Side-chain replacements in a nanobody designed against a DsbD N-terminal domain-containing protein

The target was a bacterial protein annotated as a thiol:disulfide interchange protein DsbD N-terminal domain-containing protein.

Target sequence: MRMKLYLISLLLIVIPLMESHAGEADVVAVKVVAQQEDTYRFDVTVSHQDEGWKHYADKWDIVGPDGTVFGTRTLLHPHVDEQPFERSLSGVKIPKDIQQITVRAHDLVHQYGGKVMVVTLP

Starting nanobody, numbered sequentially along the chain: EVQLVESGGGLVQPGRSLTLSCAASGFTTSINQLGWYRQAPGKQRELVAAIVPSWSHEADSVKGRFTISRDNAKNSIYLQMNSLRPEDTALYYCAADDAEELGLYWGQGTQVTVSS

The two are predicted to dock like this:
């Protein structure tokens, strides 16, 4: 009797991991480094439960306060086993009068519905 | 440092074949994720095919007609395009992803026009 209760408890530990399958592509870290002539390098970490070519994080954007997209980083393939993952975009030109930008990630199913990050430019 | 140069585009009739080439210069061992994208006028850039050391993938719209391949000795990837259709008319780009430097590299593109 008591040993069968332990087997049921082991199965319940797996269930919380499946809740991330329904999630959107989340931005979980951003590092910004100023470059020359009002350009910036962005190192962006995305977390998404990539499932394959039908559902994966396929890009992230650098967006200004008025919705202007200053850069887009294409993500070339699904990262089913490499989560979270970091990629960079260099040479992003942002006008001098813009001090904050938003980084947002996109996936093929939920689009831009996930966690974003607002970043102050250095 | 990494530069990607596409070649092999041109004007062809429907049903014919083309082979696109992408030659990498400044290539490092950390660049092992490559692909082909295309952009038709008025459309967004779309994935055509991708290749890594362990597998390759062609998009559903071209599967069975296009094949990506790689020649490591020549630091090149190829796109064999068979049974070409007018809908395949686009500017074709080679892309390379450097997982260690985290950078994405694009070529300048090569035009493919499928028309009678």
């Amino acid at each position: 009797m008591r040993m069968k209760l332990y087997l049921i408890s082991l199965l319940l530990i797996v269930i919380p991991l499946m809740e991330s399958h329904a999630g959107e592509a989340d931005v979980v870290a951003v590092k910004v480094v100023a470059q020359q002539e009002d350009t910036y390098r962005f190192d962006v970490t995305v977390s998404h439960q990539d499932e394959g070519w039908k559902h994966y994080a396929d890009k992230w954007d650098i967006v200004g306060p008025d919705g202007t997209v200053f850069g887009t980083r294409t993500l070339l393939h699904p990262h089913v086993d490499e989560q979270p993952f970091e990629r960079s975009l260099s040479g992003v030109k942002i006008p001098k009068d813009i001090q904050q930008i938003t980084v947002r990630a996109h996936d093929l199913v939920h689009q831009y519905g996930g966690k974003v990050m607002v970043v102050t430019l250095p | 440092e990494v530069q990607l140069v596409e070649s092999g585009g041109g004007l062809v009739q429907p049903g014919r074949s083309l082979t696109l080439s992408c030659a990498a210069s400044g290539f490092t061992t950390s660049i092992n994720q490559l692909g082909w994208y295309r952009q038709a006028p008025g459309k967004q850039r779309e994935l055509v095919a991708a290749i890594v050391p362990s597998w390759s993938h062609e998009a559903d719209s071209v599967k069975g007609r296009f094949t990506i391949s790689r020649d490591n000795a020549k630091n090149s990837i190829y796109l064999q395009m068979n049974s070409l259709r007018p809908e395949d008319t686009a500017l074709y780009y080679c892309a390379a992803d450097d997982a260690e430097e985290l950078g994405l590299y694009w070529g300048q593109g090569t035009q493919v026009t499928v028309s009678s």

All structures and outcomes described here were computed, and none was measured in the laboratory.

The first mutant, L104V in CDR3, left predicted affinity about the same. Valine lay against the target's Arg73, Thr74 and Leu76 just as leucine had, so a shorter aliphatic side chain seemed sufficient. Nearby, the binder's Glu101 gained contacts with target Arg73 and Arg87, while its Ala95 lost touch with target Leu76. The parent sequence, meaning the best design so far, kept Leu104.

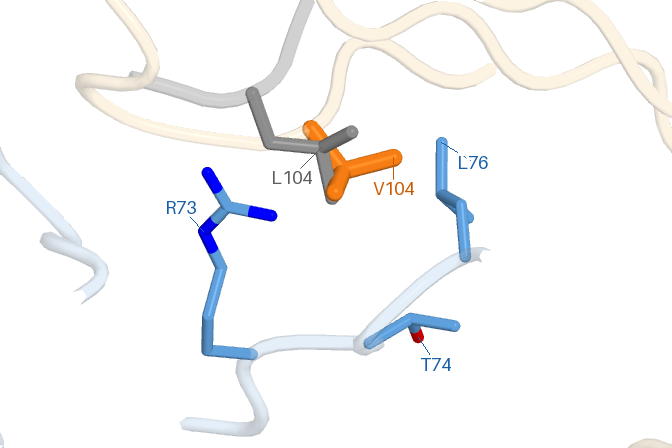
L104V, with the old side chain in gray, the new one in orange and target Arg73, Thr74 and Leu76 in blue. The close-ups each come from a single predicted structure, whose polar contacts are dashed; only those that persist from model to model count as bonds in the text.

H57W, in CDR2, was expected to hurt binding. The histidine had rested against Trp53 in a target loop. The mutant could not be placed reliably on the target, so what the larger ring did there remained unclear, and it was dropped.

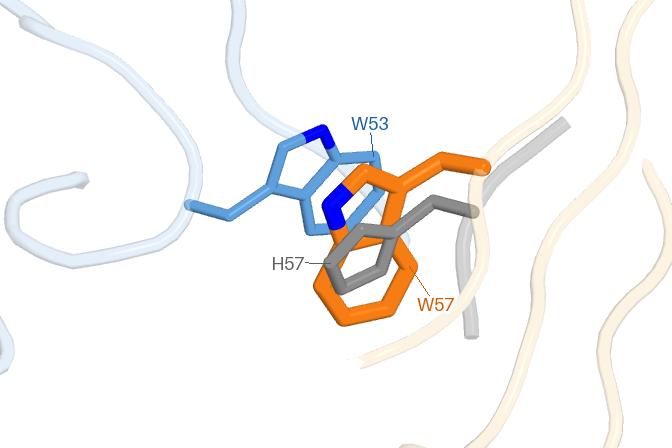
H57W beside target Trp53.

With H57R, computed binding also went down. A flexible, positively charged side chain replaced the compact ring next to target Trp53, but again there was no trustworthy model of the complex to explain the loss. His57 stayed.

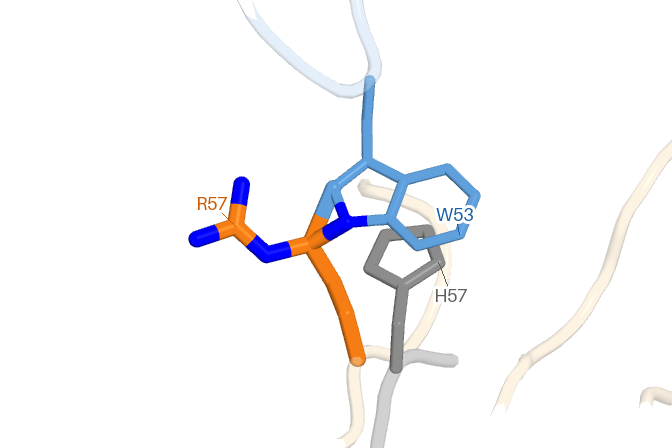
H57R beside target Trp53.

The CDR3 replacement D97Y lowered predicted affinity. In the parent sequence, Asp97 formed salt bridges with the target's Arg73 and Arg87, both on strands, and also touched its Leu76. The mutant's binding geometry was uncertain, though a neutral tyrosine could not have supplied the same charge pairing.

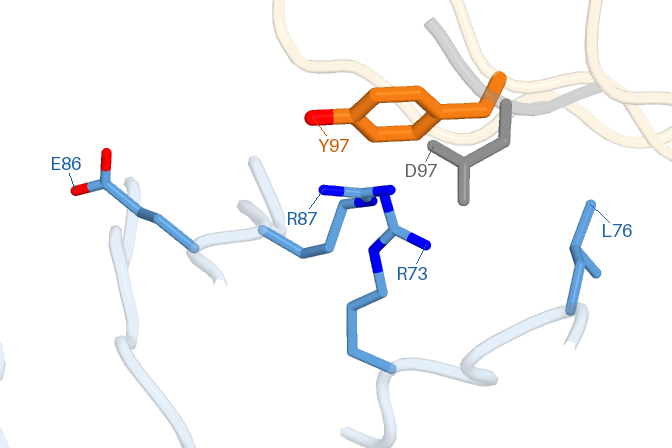
D97Y laid onto the parent's pose, with target Arg73, Leu76, Glu86 and Arg87.

D97W was likewise expected to hurt, and it too gave no dependable structure. Either aromatic residue removed a negative charge and added considerable bulk, so these mutants could not distinguish lost salt bridges from crowding. The parent sequence retained Asp97.

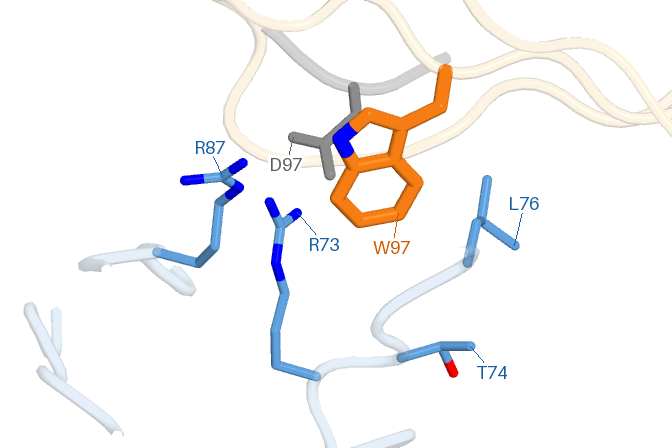
D97W among target Arg73, Thr74, Leu76 and Arg87.

G103L, further along CDR3, sent computed binding up by a large margin. Glycine, having no side chain, had only grazed target Arg73 and Ser88, whereas leucine settled onto Ser88 and Leu89 of a target strand. Covering that surface probably accounted for the gain, which came despite a lost contact between the binder's Ala95 and target Leu76. This mutant became the parent sequence.

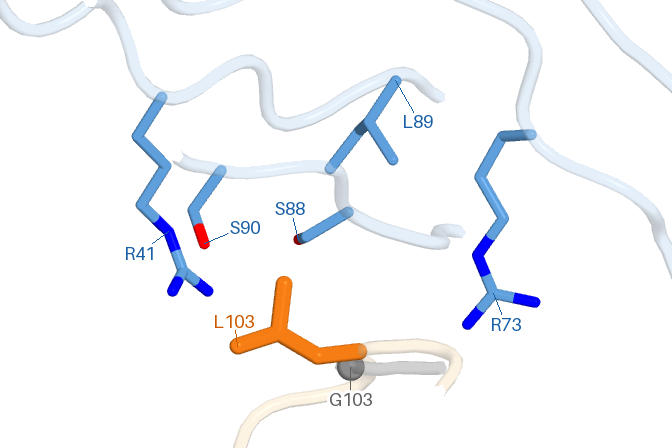
G103L with target Arg41, Arg73, Ser88, Leu89 and Ser90.

Next door, L102Y gave lower predicted affinity and was not kept. Tyrosine preserved leucine's backbone hydrogen bonds to target Arg73 and Ser88 and its contact with Arg87, but no longer met Glu86. Elsewhere, the binder's Glu101 lost its backbone hydrogen bond to target Arg41, and its Gln33 gained a hydrogen bond to the backbone of target Leu76. Accommodating the ring may have shifted the loop unfavorably.

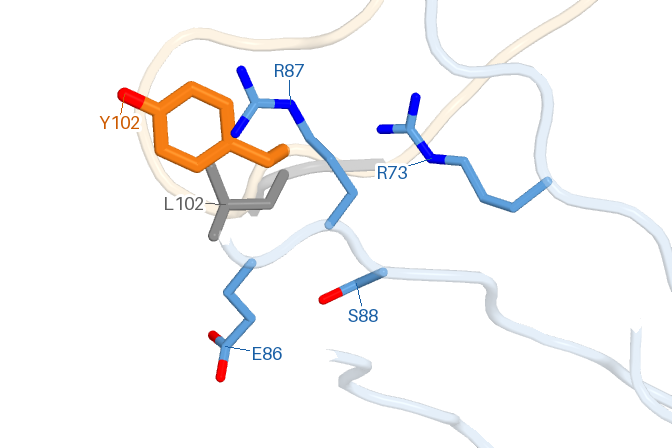
L102Y with target Arg73, Glu86, Arg87 and Ser88.

Q33V, in CDR1, was expected to help. Glutamine had leaned on the target's His77 and hydrogen-bonded to it. Valine gave up that bond but touched both Leu76 and His77, and the binder's Leu103 now reached target Ser90 as well. Nonpolar contact with this target loop was apparently worth more than the hydrogen bond, perhaps because an amide must shed water to enter an interface. Val33 was carried forward alongside Leu103.

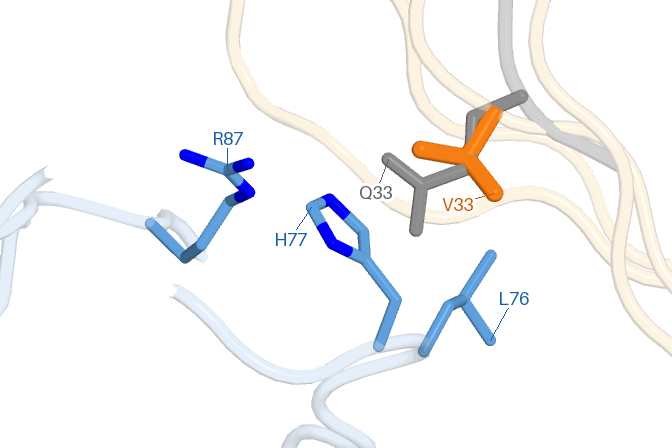
Q33V near target Leu76, His77 and Arg87.

Computed binding went down with V33L. Leucine met the same target residues as valine, Leu76 and His77, so the contacts did not account for the difference. The shorter, beta-branched valine may simply have fitted the space better, and it remained in the parent sequence.

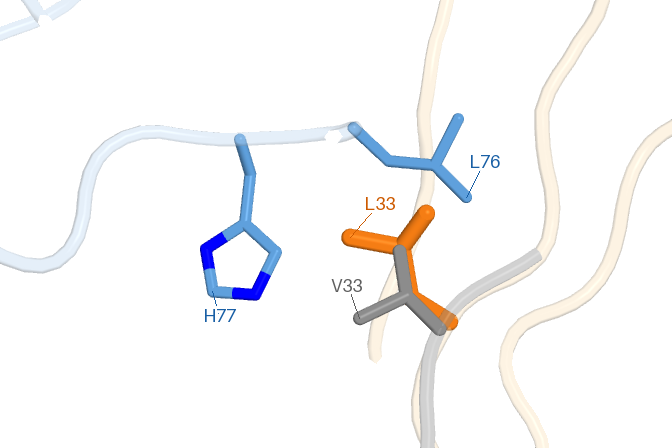
V33L beside target Leu76 and His77.

For L103W, predicted affinity was far lower. Leucine had lain along target Ser88, Leu89 and Ser90, whereas tryptophan kept only Ser88 of these and leaned on Arg41. The binder's Glu101 also lost its backbone hydrogen bond and a salt bridge that it made to that arginine in the parent. The indole seemed too large for the site, giving up strand contact while disturbing a neighbor, and it was discarded.

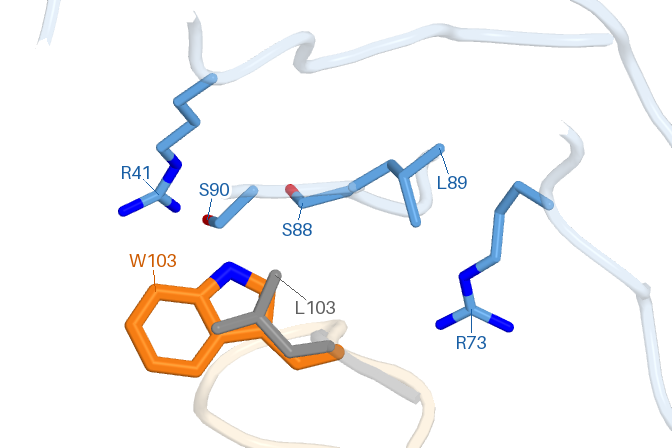
L103W with target Arg41, Arg73, Ser88, Leu89 and Ser90.

H57W was then made in the parent sequence carrying Val33 and Leu103, and computed binding fell steeply. This time the complex could be examined. Tryptophan touched target Trp53 as histidine had, but the binder's framework Trp106 came away from target Thr74. The bigger ring might have tilted the nanobody, although the contacts offered little explanation for so large a drop. His57 was again retained.

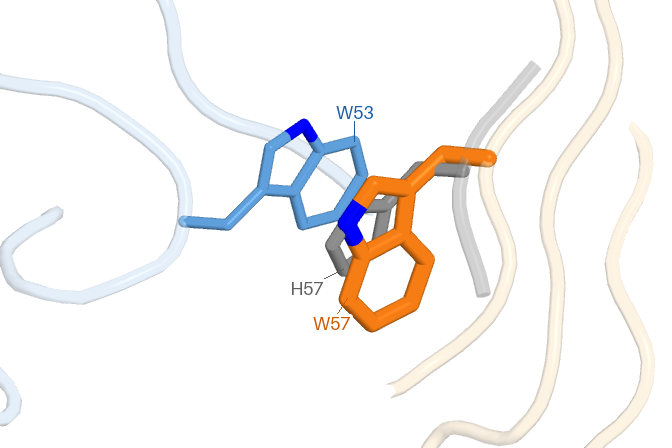
H57W in the Q33V/G103L background, beside target Trp53.

L103D made essentially no difference to predicted affinity. In place of leucine's packing along target Ser88, Leu89 and Ser90, aspartate formed a salt bridge with Arg41 and hydrogen bonds to the backbone and side chain of Ser90. The binder's Ala50 also picked up contact with target Trp53. The polar interactions appeared to compensate for the lost packing, suggesting that this site could be satisfied by quite different chemistries. The parent sequence kept leucine.

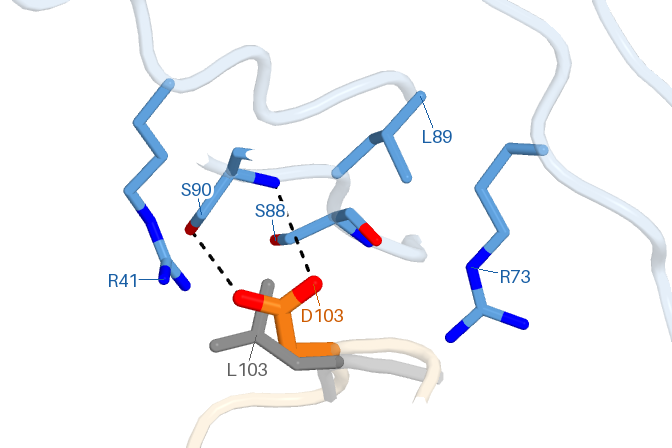
L103D with target Arg41, Arg73, Ser88, Leu89 and Ser90.

D97T was expected to hurt and was set aside. Threonine only brushed target Arg73 and Leu76, and aspartate's salt bridges to Arg73 and Arg87 were gone. The binder's Glu101 left target Arg41 to engage those arginines instead, while its Leu102 lost contact with target Glu86. Since a small neutral residue fared poorly, as the aromatics had, the missing charge was the likeliest common cause, and the rearrangement of Glu101 evidently did not make up for it.

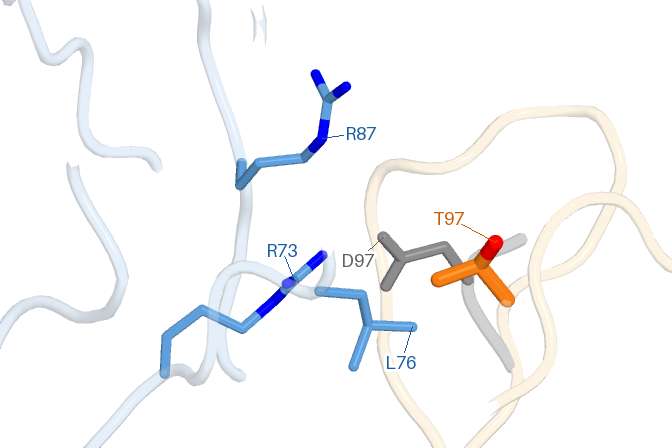
D97T among target Arg73, Leu76 and Arg87.

Computed binding held about steady with L102G. Removing the side chain ended its packing against target Glu86 and Arg87, but the backbone hydrogen bond to Arg73 and the main-chain pairing with Ser88 survived. Position 102 therefore seemed to work mainly through its backbone. By the same reasoning, tyrosine's penalty probably came from its bulk more than from losing Glu86. Leu102 stayed in place.

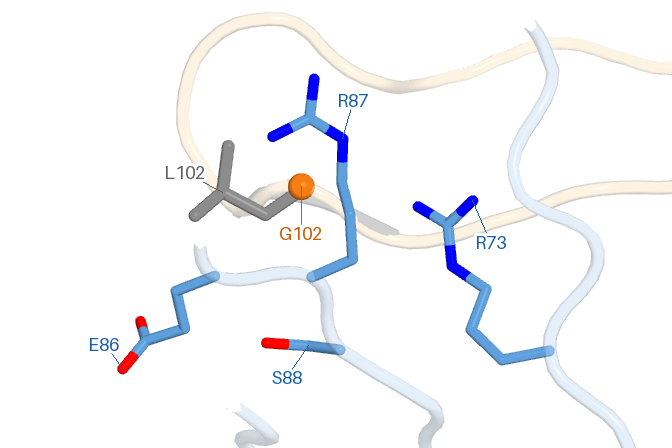
L102G with target Arg73, Glu86, Arg87 and Ser88.

L103V lowered predicted affinity and was not adopted. Where leucine had covered target Ser88 through Ser90, valine made only glancing contact with Arg41, Arg73, Ser88 and Ser90. Hydrophobic character alone was apparently not enough. Like glycine, valine lacked both the reach of leucine and the polar bonds available to aspartate.

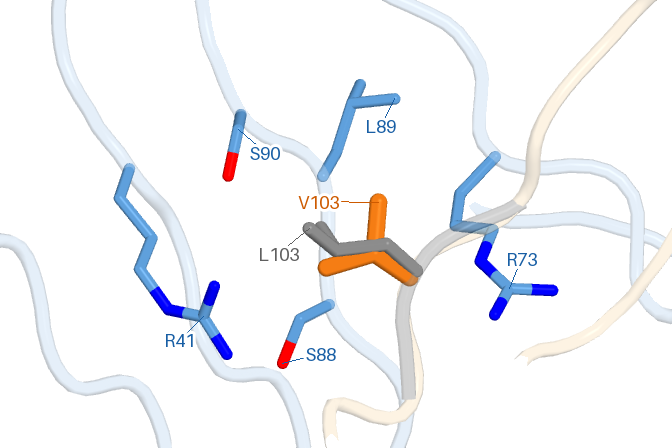
L103V with target Arg41, Arg73, Ser88, Leu89 and Ser90.

Back in CDR2, W55F was expected neither to help nor to hurt. Tryptophan had spanned the target's Trp53 and His77, and phenylalanine reached only Trp53. However, the binder's Val52 now touched target His77 and its Ala50 touched target Trp53, which may have offset the smaller ring. The parent sequence was unchanged.

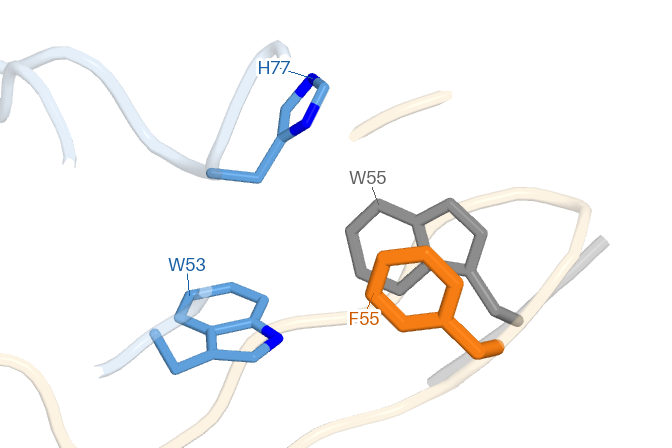
W55F beside target Trp53 and His77.

With V52G, also in CDR2, computed binding went up. Neither the parent's valine nor the new glycine made persistent contact with the target. The only contact changes were losses, namely the salt bridge from binder Glu101 to target Arg41 and the packing of binder Leu103 against target Ser90, so the gain went unexplained. One possibility was that glycine let CDR2 adopt a more comfortable backbone conformation. The replacement joined the parent sequence.

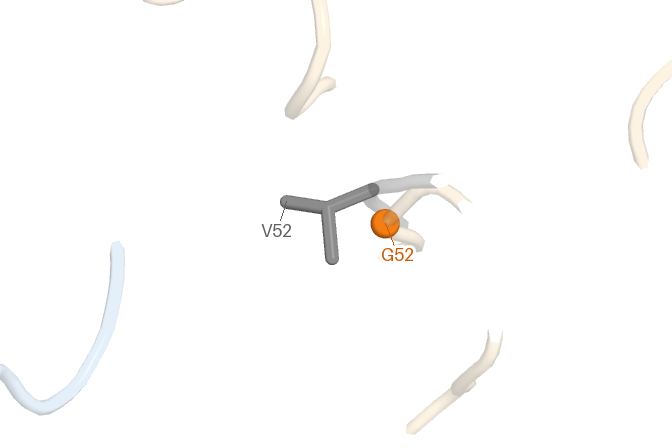
V52G, with no target residue close enough to be drawn.

A99V, in CDR3, left predicted affinity roughly where it was. Alanine had just skimmed target Arg87, and valine found no lasting partner, which suggested that the added carbons lay outside the interface. Ala99 was kept.

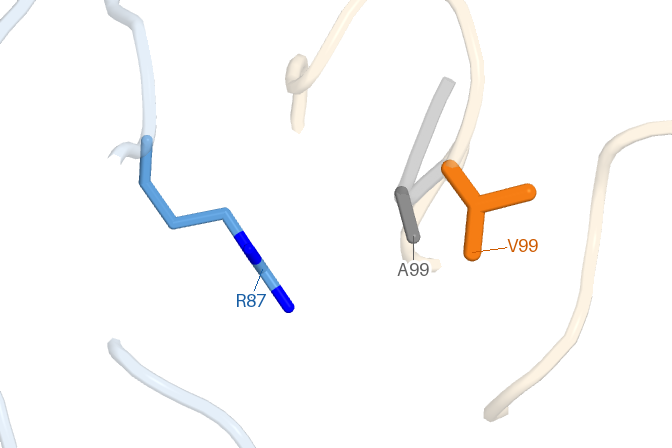
A99V with target Arg87.

The best design overall was the Q33V/V52G/G103L mutant. Its predicted affinity was far higher than that of the starting nanobody, and its interface was modelled with confidence.

Final sequence: EVQLVESGGGLVQPGRSLTLSCAASGFTTSINVLGWYRQAPGKQRELVAAIGPSWSHEADSVKGRFTISRDNAKNSIYLQMNSLRPEDTALYYCAADDAEELLLYWGQGTQVTVSS

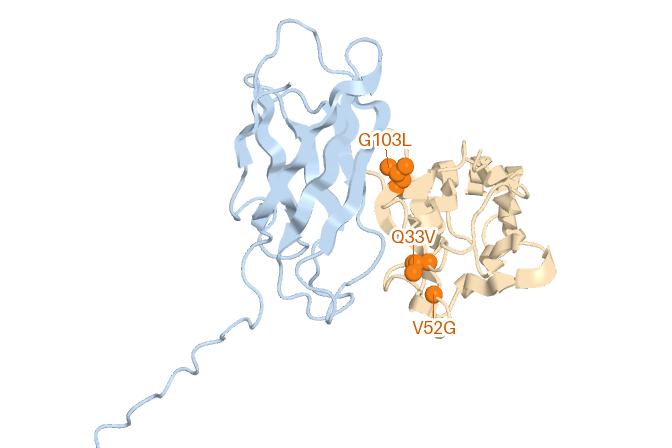
The whole final complex, with the target in pale blue, the binder in pale orange and the side chains that differ from the start as orange spheres.

Taken together, the predictions favored a binder whose CDR3 lay along the target's strands, with an aspartate at position 97 to pair with target Arg73 and Arg87, and the backbone at 102 hydrogen-bonded to target Arg73 and Ser88. Position 103 gave the largest gain and did best with either a leucine long enough to cover target Ser88 and Leu89 or an aspartate that bonded to Arg41 and Ser90. Against the target's loops, the models preferred a compact valine at 33 for Leu76 and His77, and histidine at 57 for Trp53, with tryptophan or phenylalanine serving about equally at 55. Glycine was favored over valine at 52. In the binder's framework, Tyr37 and Trp106 met target Thr74, Leu47 met target Trp53, and Asp60 paired with target Lys54, but none of these was varied.

The predictions tolerated valine at 99 or 104 and glycine at 102. They argued against neutral residues at 97, tryptophan or arginine at 57, glutamine or leucine at 33, tyrosine at 102, and glycine, valine or tryptophan at 103. Wherever a larger aromatic side chain was introduced, computed binding went down.